# A nanobody against the deamidase CheD

The binder covers a patch of the probable chemoreceptor glutamine deamidase CheD where a stretch of β-strand lies beside a helix. Small hydrophobic side chains line this surface, with charged residues around them.

Target sequence: MTRSLSDDRPDDPADRTGSDAVADAEPTAVTGGPSADDRGRIKVGVGELAVTSEDATLTTSGLGSCVAVALVDERAGVRGLLHAMLPAGEGRTTAASRPAKYVDTGVDTLIAAIDDAGGDPRRLEARVAGGAEMLDLTDAVGPRNVERVGEVLDAAGVPIVASDVGDTVGRTVRFGPDGRLVVRAADGFERAI

Starting nanobody: QVQLVESGGGSVQAGGSLRLSCAASGNTSSLRTMGWFRQGPGKEREGVASIFIRLDTPYYTDSVKGRFTISQDNAKNTIYLQMNSLKPEDTAMYFCAGWRGYILSLSSDDGVNYWGRGTQVTVSS

Predicted structure:
């Protein structure tokens, strides 16, 4: 019997800087400390996704031109968070091994995972953050990510009920059990959307 | 309660192949994601690959993409890691991990509910 002493739990991986934007919505500003409902944190890295039916808080950082898509079925208590980097992966070999890298395959995978976890795709509501426009781009990935999110969610019948997208600032988000997306932009304020 | 038991580790020369297995037993209907982490000598534990069990959706860390393939046999509650083109840098203790949630995240071991005891892979030059 092979033994490994695994008390050396590694530190969290370094957050990655990305960039991203989406169509405007009116955020609700929130000031305050961490939620009392948080029973743990699940970090979602760049090009990753997670779905939970428990009280965990889903978080992601480094949203430059990258986009975060937060989906909730409030009735079933199922939430999912995606951190996508690029707008279109359908038909690409890399989307088969990294579906969350792309908006289209990432959102499809997120909805499928929510469905399997007991959520109803027809009850989903989306909140979107990121998609900043980077000044030094020959191809503005942030705006393209934002546009693609709107197209994919519309085709899936999932309304975007709030967004905090665009501009030229990086963002970090938390998606807690209350179904709100708390966005911290590099310009200093947190706001719940 | 779920138990995870790895097998298939061993020694191989660089360029060779190994196939790891991880069998799950107990209340396996609760599992949604399974995967592999590894810890090399003097290194932190890192994610390698994971798979959504019910959706058959794989995910790989960049260092192994194209060389490793994760797969499953649901009838046996078992996942596999086919490791090809092995390098000395792949030398590590490989741990099976289980999640009750859908986690396509290898950037941390957050939310892992069950760990195996590990199987050693040694790649010599």
């Amino acid at each position: 019997m092979t033994r490994s002493l695994s008390d050396d739990r590694p530190d969290d991986p370094a957050d990655r800087t990305g960039s991203d934007a989406v169509a405007d919505a009116e955020p609700t500003a929130v000031t305050g400390g961490p939620s009392a409902d948080d029973r743990g944190r699940i970090k979602v890295g760049v090009g990753e996704l997670a779905v939970t039916s428990e009280d965990a808080t889903l978080t992601t950082s480094g949203l430059g031109s990258c986009v975060a898509v937060a989906l909730v079925d409030e009735r079933a208590g199922v939430r999912g968070l995606l951190h996508a980097m690029l707008p279109a992966g359908e038909g690409r070999t890399t989307a088969a091994s990294r579906p969350a890298k792309y908006v289209d395959t990432g959102v499809d995978t997120l909805i499928a995972a929510i469905d399997d976890a007991g959520g109803d795709p027809r009850r989903l509501e989306a909140r979107v953050a990121g998609g900043a426009e980077m000044l030094d781009l020959t191809d503005a990935v942030g705006p393209r990510n934002v546009e693609r999110v709107g197209e994919v969610l519309d085709a899936a019948g999932v309304p975007i009920v709030a967004s905090d997208v665009g501009d030229t600032v990086g963002r970090t988000v938390r998606f807690g059990p209350d179904g709100r997306l708390v966005v911290r932009a590099a310009d200093g304020f947190e706001r719940a959307i | 309660q779920v138990q995870l038991v790895e097998s298939g580790g061993g020694s191989v020369q660089a360029g060779g192949s190994l196939r790891l297995s991880c069998a799950a037993s107990g209340n396996t209907s609760s599992l949604r994601t399974m995967g592999w982490f590894r810890q090399g000598p003097g290194k932190e534990r890192e994610g390698v690959a994971s798979i959504f069990i019910r959706l058959d959706t794989p995910y790989y860390t960049d260092s192994v993409k194209g060389r490793f393939t994760i797969s499953q046999d649901n009838a046996k509650n078992t996942i596999y890691l086919q490791m090809n083109s092995l390098k000395p840098e792949d030398t590590a203790m490989y741990f099976c991990a289980g999640w009750r949630g859908y986690i396509l995240s290898l950037s941390s071991d957050d939310g892992v509910n069950y760990w195996g005891r590990g199987t050693q892979v040694t790649v010599s030059s």

All structures and outcomes here are computed, so any change in binding is a prediction and not a measurement. Numbering is sequential along each chain and follows no antibody scheme.

At the start, the binder's CDR3 pairs backbone to backbone with Leu49 and Val51 of the target strand and hydrogen-bonds to target Glu48. CDR1 and CDR2 meet the target helix around Asp116. Each candidate is made from the incumbent, the best design so far, and compared with it.

## Y102F, L104K, S107Y

In CDR3, Tyr102 pairs with the backbone of target Val51, rests on the helix and hydrogen-bonds to Asp116. Leu104 pairs with and packs against target Leu49, while Ser107 hydrogen-bonds to target Glu48. The combination is predicted to be severely damaging. No reliable pose emerges, perhaps because three positions along the strand are disturbed at once.

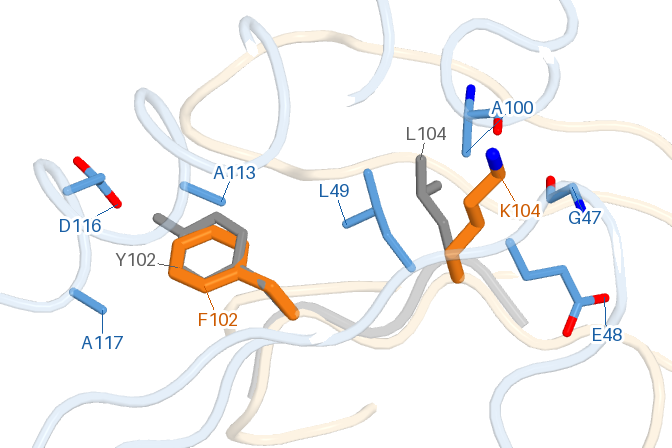
Y102F and L104K overlaid on the incumbent's pose near target Glu48, Leu49 and Asp116, with old side chains gray, new ones orange and target residues blue. Only one of the repeated predictions is pictured each time, with dashes for its possible hydrogen bonds; the text follows the consensus of the predictions, so the two can differ.

## Y102W, I103L, L104F

These neighbors touch the target's Val51 and helix (Tyr102), Ile42 (Ile103) and Leu49 (Leu104). The candidate scores far below the incumbent and cannot be placed with confidence. Two larger rings may crowd the strand pairing.

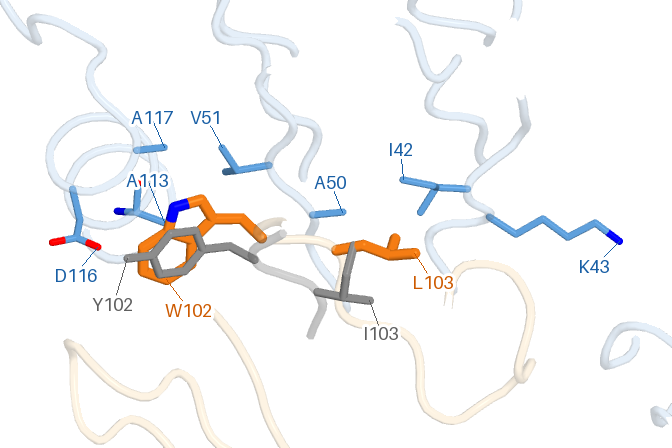
Y102W and I103L on the incumbent's pose, with target Ile42, Val51 and Asp116.

## R54F, L104V

Arg54 in CDR2 forms a salt bridge with target Asp116, and Leu104 lies against target Leu49. This pair is expected to hurt. The binding mode is uncertain, but phenylalanine cannot supply the charge that suits Asp116.

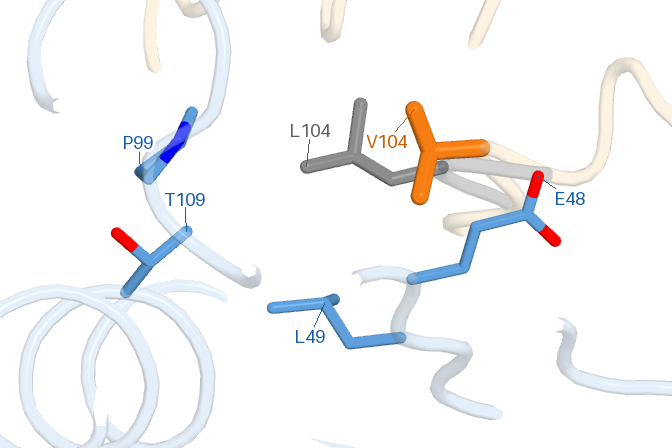
L104V on the incumbent's pose, beside target Glu48 and Leu49.

## R54Q, L104Y, S107T

The original side chains meet target Asp116, Leu49 and Glu48, respectively. The calculation strongly disfavors the candidate and finds no dependable pose. Lost charge at 54 and added bulk along the strand could both contribute.

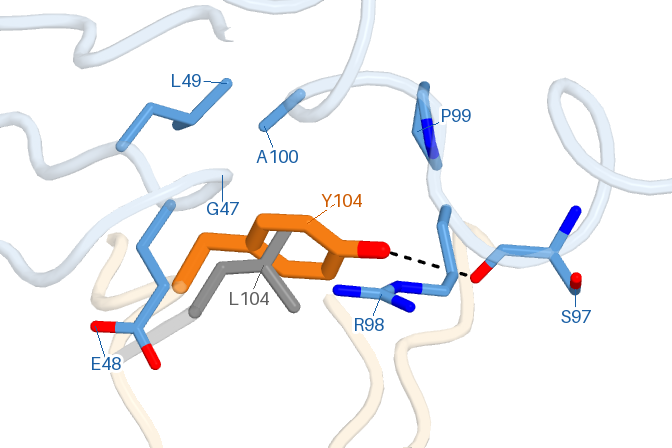
L104Y with target Glu48, Leu49 and Pro99.

## F52I, I103T, S108N

Phe52 in CDR2 packs against target Leu49, Ile103 packs against target Ile42, and Ser108 only grazes target Lys43. The substitutions are predicted to be tolerated, scoring about level with the incumbent, which stays.

In a shifted pose, Ile52 has no consistent partner and Thr103 just brushes target Leu49 and Ala50. Asn108 gains a hydrogen bond to the backbone of target Lys43, which may offset the lost packing.

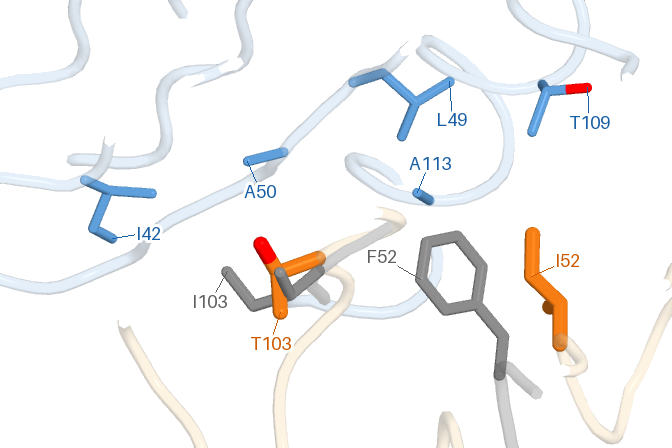
I103T and F52I near target Ile42, Leu49 and Ala50.

## T57D, Y102F, S105K

Thr57 in CDR2 lightly touches target Pro99 and Thr109, and Tyr102 spans the target's strand and helix. Ser105 hydrogen-bonds to target Glu48 and the Lys43 backbone. By the model, this candidate is much less likely to bind. Although lysine might seem suited to Glu48, it may not reproduce serine's short hydrogen bonds; there is no firm pose to check.

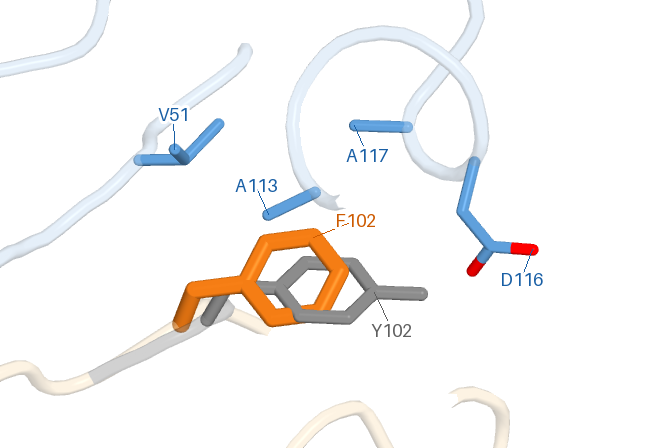
Y102F on the incumbent's pose, with target Val51, Ala113 and Asp116.

## L55R, R100G

Leu55 in CDR2 covers Ala112, Ala113 and Asp116 of the target helix, while Arg100 in CDR3 forms a salt bridge with target Glu54. The candidate scores below the incumbent, and its placement is unresolved. A charged side chain may be a poor cover for alanines, and glycine gives up the salt bridge.

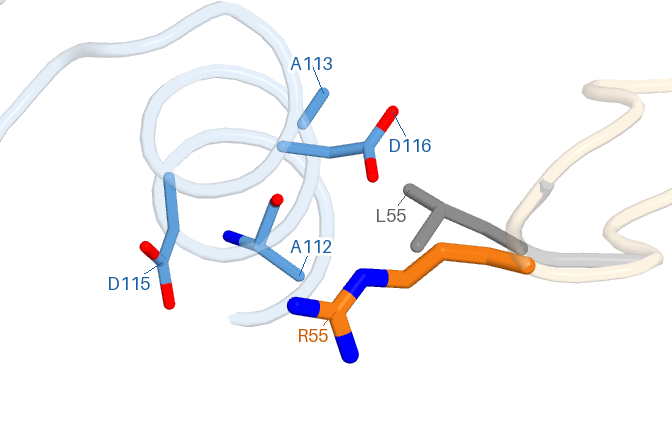
L55R on the incumbent's pose, facing target Ala112, Ala113 and Asp116.

## R100K, L104Y

Arg100 reaches target Glu54, and Leu104 sits on target Leu49. The calculation disfavors the pair and settles on no pose. Since lysine keeps the charge, suspicion falls on the ring at 104, though neither substitution is tested alone.

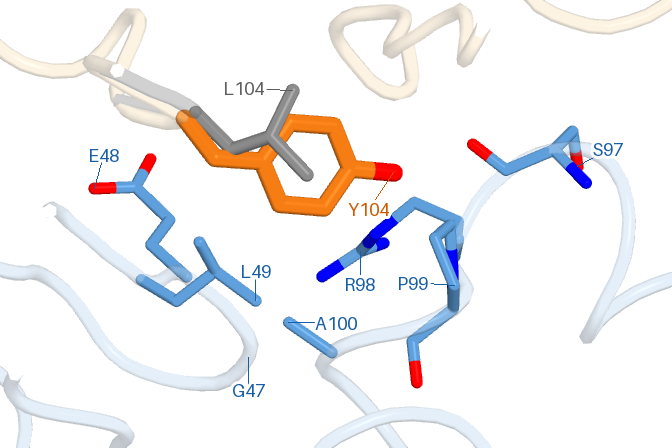
L104Y on the incumbent's pose, near target Glu48, Leu49 and Pro99.

## R54E, S107T

Arg54 pairs with target Asp116, and Ser107 bonds to target Glu48 through both backbone and side chain. These substitutions are expected to hurt considerably. No trustworthy complex is found, but a glutamate facing Asp116 would presumably turn attraction into repulsion.

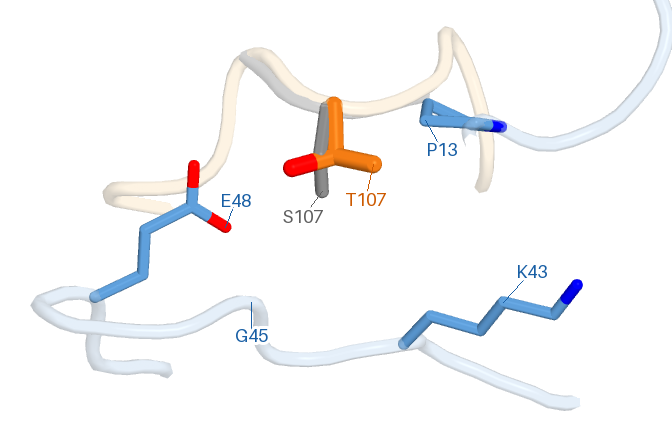
S107T on the incumbent's pose, with target Lys43, Gly45 and Glu48.

## R54M, D109N, D110I

Alongside the Arg54 salt bridge, this candidate alters Asp109, which has no regular target partner, and Asp110, which hydrogen-bonds to the backbone of target Lys43. It is predicted to be damaging, and the pose is uncertain. Methionine and isoleucine each remove a polar side-chain interaction, a plausible cause.

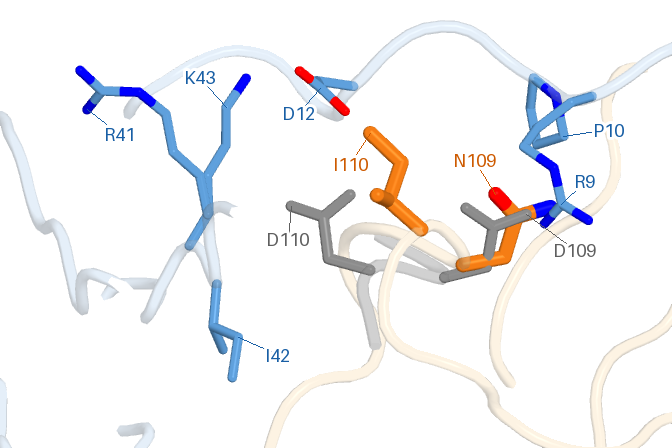
D110I and D109N on the incumbent's pose, near target Arg41, Ile42 and Lys43.

## R54K, Y59A, S105H

Arg54 meets target Asp116, Tyr59 in CDR2 contacts target Glu48 and Arg98, and Ser105 bonds to target Glu48 and Lys43. The model rates this candidate less likely to bind and offers no clear pose. Keeping a positive charge at 54 is not enough here, possibly because alanine also strips away the Tyr59 contacts.

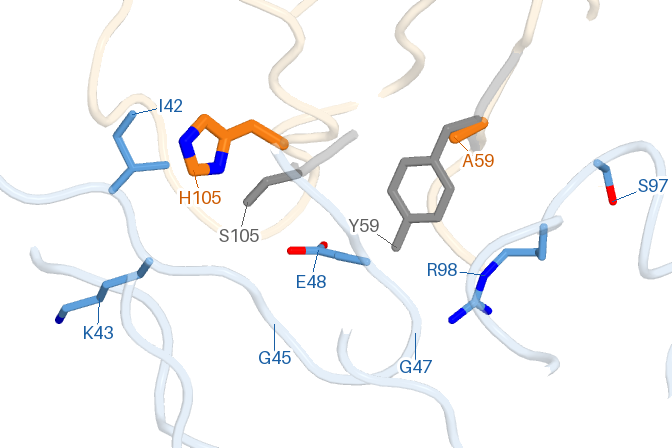
S105H and Y59A on the incumbent's pose, around target Lys43, Glu48 and Arg98.

## Y102F, L104V

Tyr102 and Leu104 pair with the backbones of target Val51 and Leu49. Conservative as they are, the substitutions score below the incumbent. With no reliable pose, the cause remains unexplained.

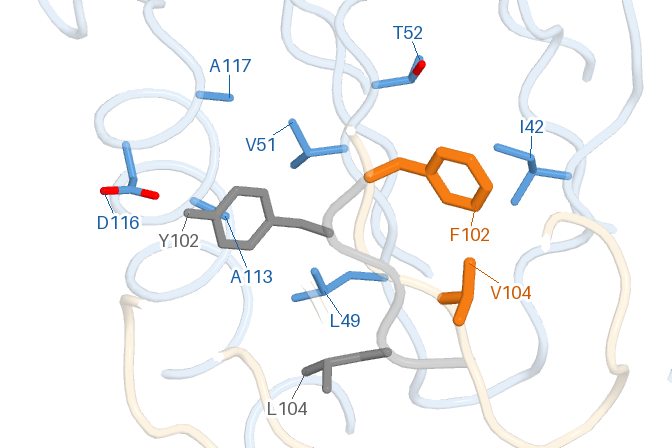
Y102F and L104V on the incumbent's pose, with target Leu49, Val51 and Asp116.

## Y59H, Y102W, L104F

Tyr59 hydrogen-bonds to target Glu48, while Tyr102 and Leu104 lie along the target strand. The set is predicted to be highly damaging, and no convincing pose results. Tryptophan at 102 with phenylalanine at 104 again accompanies a large drop, consistent with crowding.

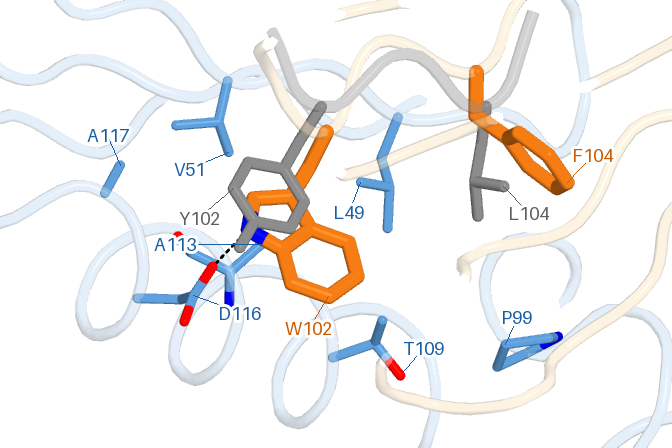
Y102W and L104F among target Leu49, Val51, Ala113 and Asp116.

## F52A, Y102H, S105H

Phe52 leans on target Leu49, Tyr102 on the target's Val51 and helix, and Ser105 on target Glu48 and Lys43. The calculation sees little difference, so the incumbent remains.

The pose shifts, Ala52 has no steady contact, and binder Tyr60 leaves target Ser97. His102 keeps the Val51 backbone pairing and the Asp116 hydrogen bond. His105 keeps its bond to the Lys43 backbone but only packs against Glu48. Preserving the bonds to the target backbone may be what makes these changes tolerable.

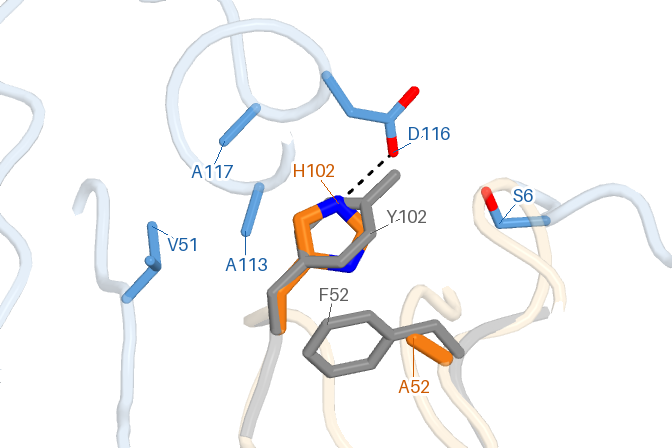
Y102H and F52A, with the incumbent overlaid on the new pose, near target Val51, Ala113 and Asp116.

## P58A, G101E, Y102P

Pro58 in CDR2 skims target Ala96, Ser97 and Pro99, and Gly101 in CDR3 scarcely reaches target Val51. Tyr102 pairs with Val51 and hydrogen-bonds to target Asp116. This combination is expected to help greatly and becomes the incumbent.

Glu101 hydrogen-bonds to target Thr52 and Ser53, despite lying near the like-charged Glu54. Pro102 loses the Asp116 bond but keeps the Val51 pairing and packs against target Val51, Ala113 and Ala117. Ala58 only grazes target Ser97. As the pose shifts, binder Phe52 moves from the target's Leu49 to its helix, and binder Thr57 settles on target Pro99.

Glutamate probably extends the polar contacts along the strand, while proline may stiffen the loop and fit snugly against the alanines. Their separate contributions are unknown.

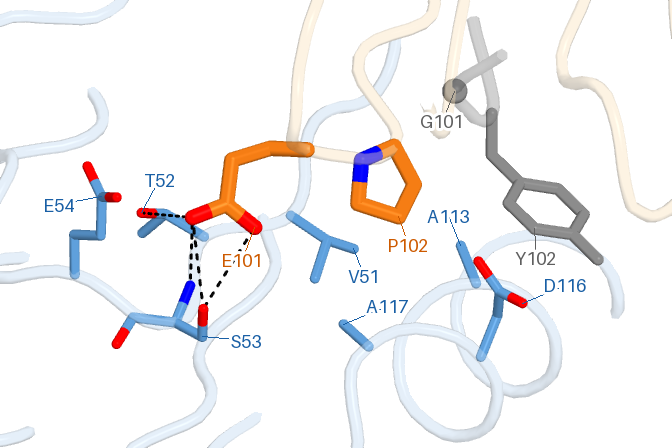
Y102P and G101E with target Val51, Thr52, Ser53, Glu54 and Ala113.

## R54K, E101D, P102F

In the new incumbent, Arg54 pairs with target Asp116, Glu101 bonds to target Thr52 and Ser53, and Pro102 sits between the target's strand and helix. The candidate is disfavored by the calculation and is set aside.

It adopts a different pose. Lys54 touches Asp116 without a salt bridge, and the shorter Asp101 holds Thr52 but loses Ser53. Phe102 retains the Val51 pairing and helix packing, so the lost polar contacts, or the loss of proline's rigidity, may explain the drop.

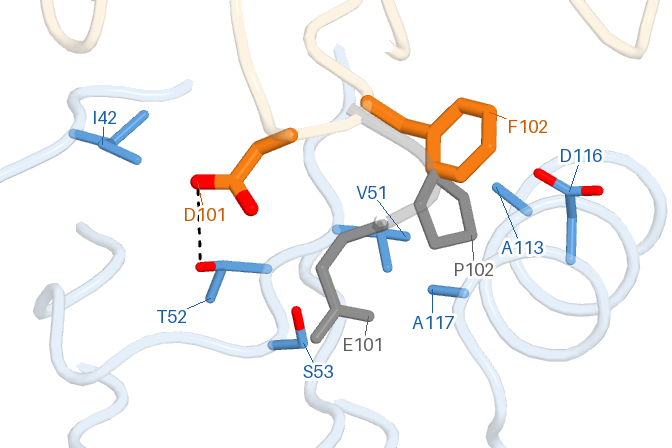
P102F and E101D beside target Val51, Thr52, Ser53 and Asp116.

## T57Q, L104S

Thr57 rests on target Pro99, while Leu104 packs against target Leu49 and pairs with its backbone. The pair is predicted to be advantageous and is carried forward.

Gln57 hydrogen-bonds to target Thr109. Ser104 keeps the backbone pairing and adds a side-chain hydrogen bond to the Leu49 backbone. The pose shifts: binder Phe52 returns to Leu49, Arg32 gains a bond to the target's Asp116 backbone, and Tyr59 loses its hydrogen bond to target Glu48. A small polar residue may reinforce the strand pairing in a way that lysine, valine and aromatic rings do not, although Gln57 could share the credit.

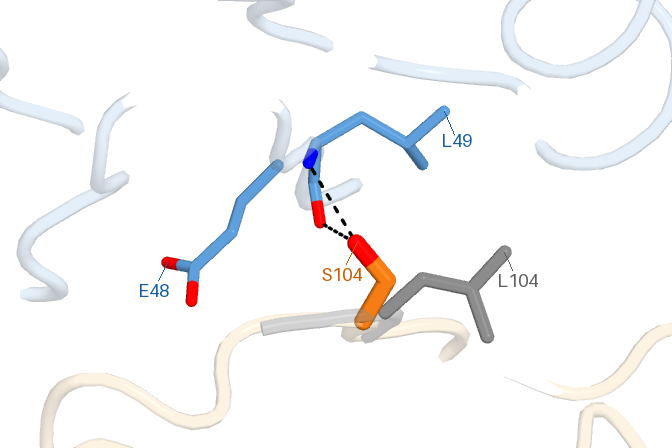
L104S, with the previous incumbent overlaid on the new pose, beside target Glu48 and Leu49.

## The resulting design

The best design carries T57Q, P58A, G101E, Y102P and L104S. It scores far above the starting nanobody, and its interface is predicted with confidence.

Sequence: QVQLVESGGGSVQAGGSLRLSCAASGNTSSLRTMGWFRQGPGKEREGVASIFIRLDQAYYTDSVKGRFTISQDNAKNTIYLQMNSLKPEDTAMYFCAGWREPISSLSSDDGVNYWGRGTQVTVSS

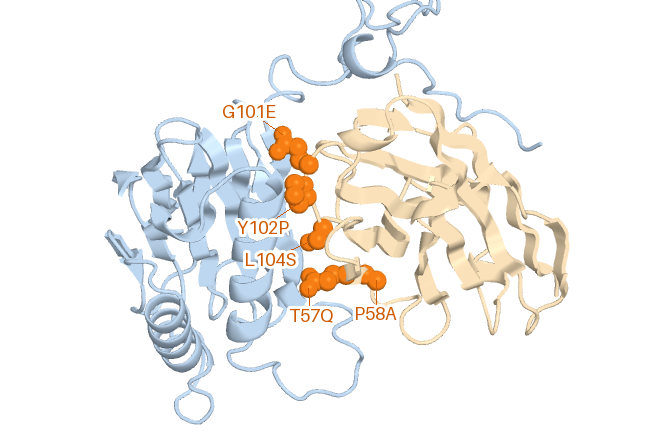
The whole complex, with the target pale blue, the binder pale orange and side chains that differ from the start as orange spheres.

## What the predictions favor on this target

The predictions favor a CDR3 that follows the target strand closely, with binder positions 102 and 104 pairing with Val51 and Leu49. The preferred combination has a long hydrogen-bonding glutamate at 101, a compact proline at 102 and a small serine at 104. Binder Ile103 covers target Ile42, while Ser105, Ser107 and Asp110 supply hydrogen bonds to target Glu48 or the Lys43 backbone.

On the helix side, the favored design keeps arginines at binder positions 32 and 54 for target Asp116 and a leucine at 55 over the target's alanines. Binder Gln57 bonds to target Thr109, and binder Asp62 pairs with target Arg98.

Every candidate that replaces Arg54, puts phenylalanine or tryptophan at 102, or puts lysine, valine or an aromatic ring at 104 scores below its incumbent, so the predictions argue for avoiding these. Position 52 appears more forgiving. Because the substitutions always come in groups, these preferences are inferred from combinations and do not establish the effect of any single residue.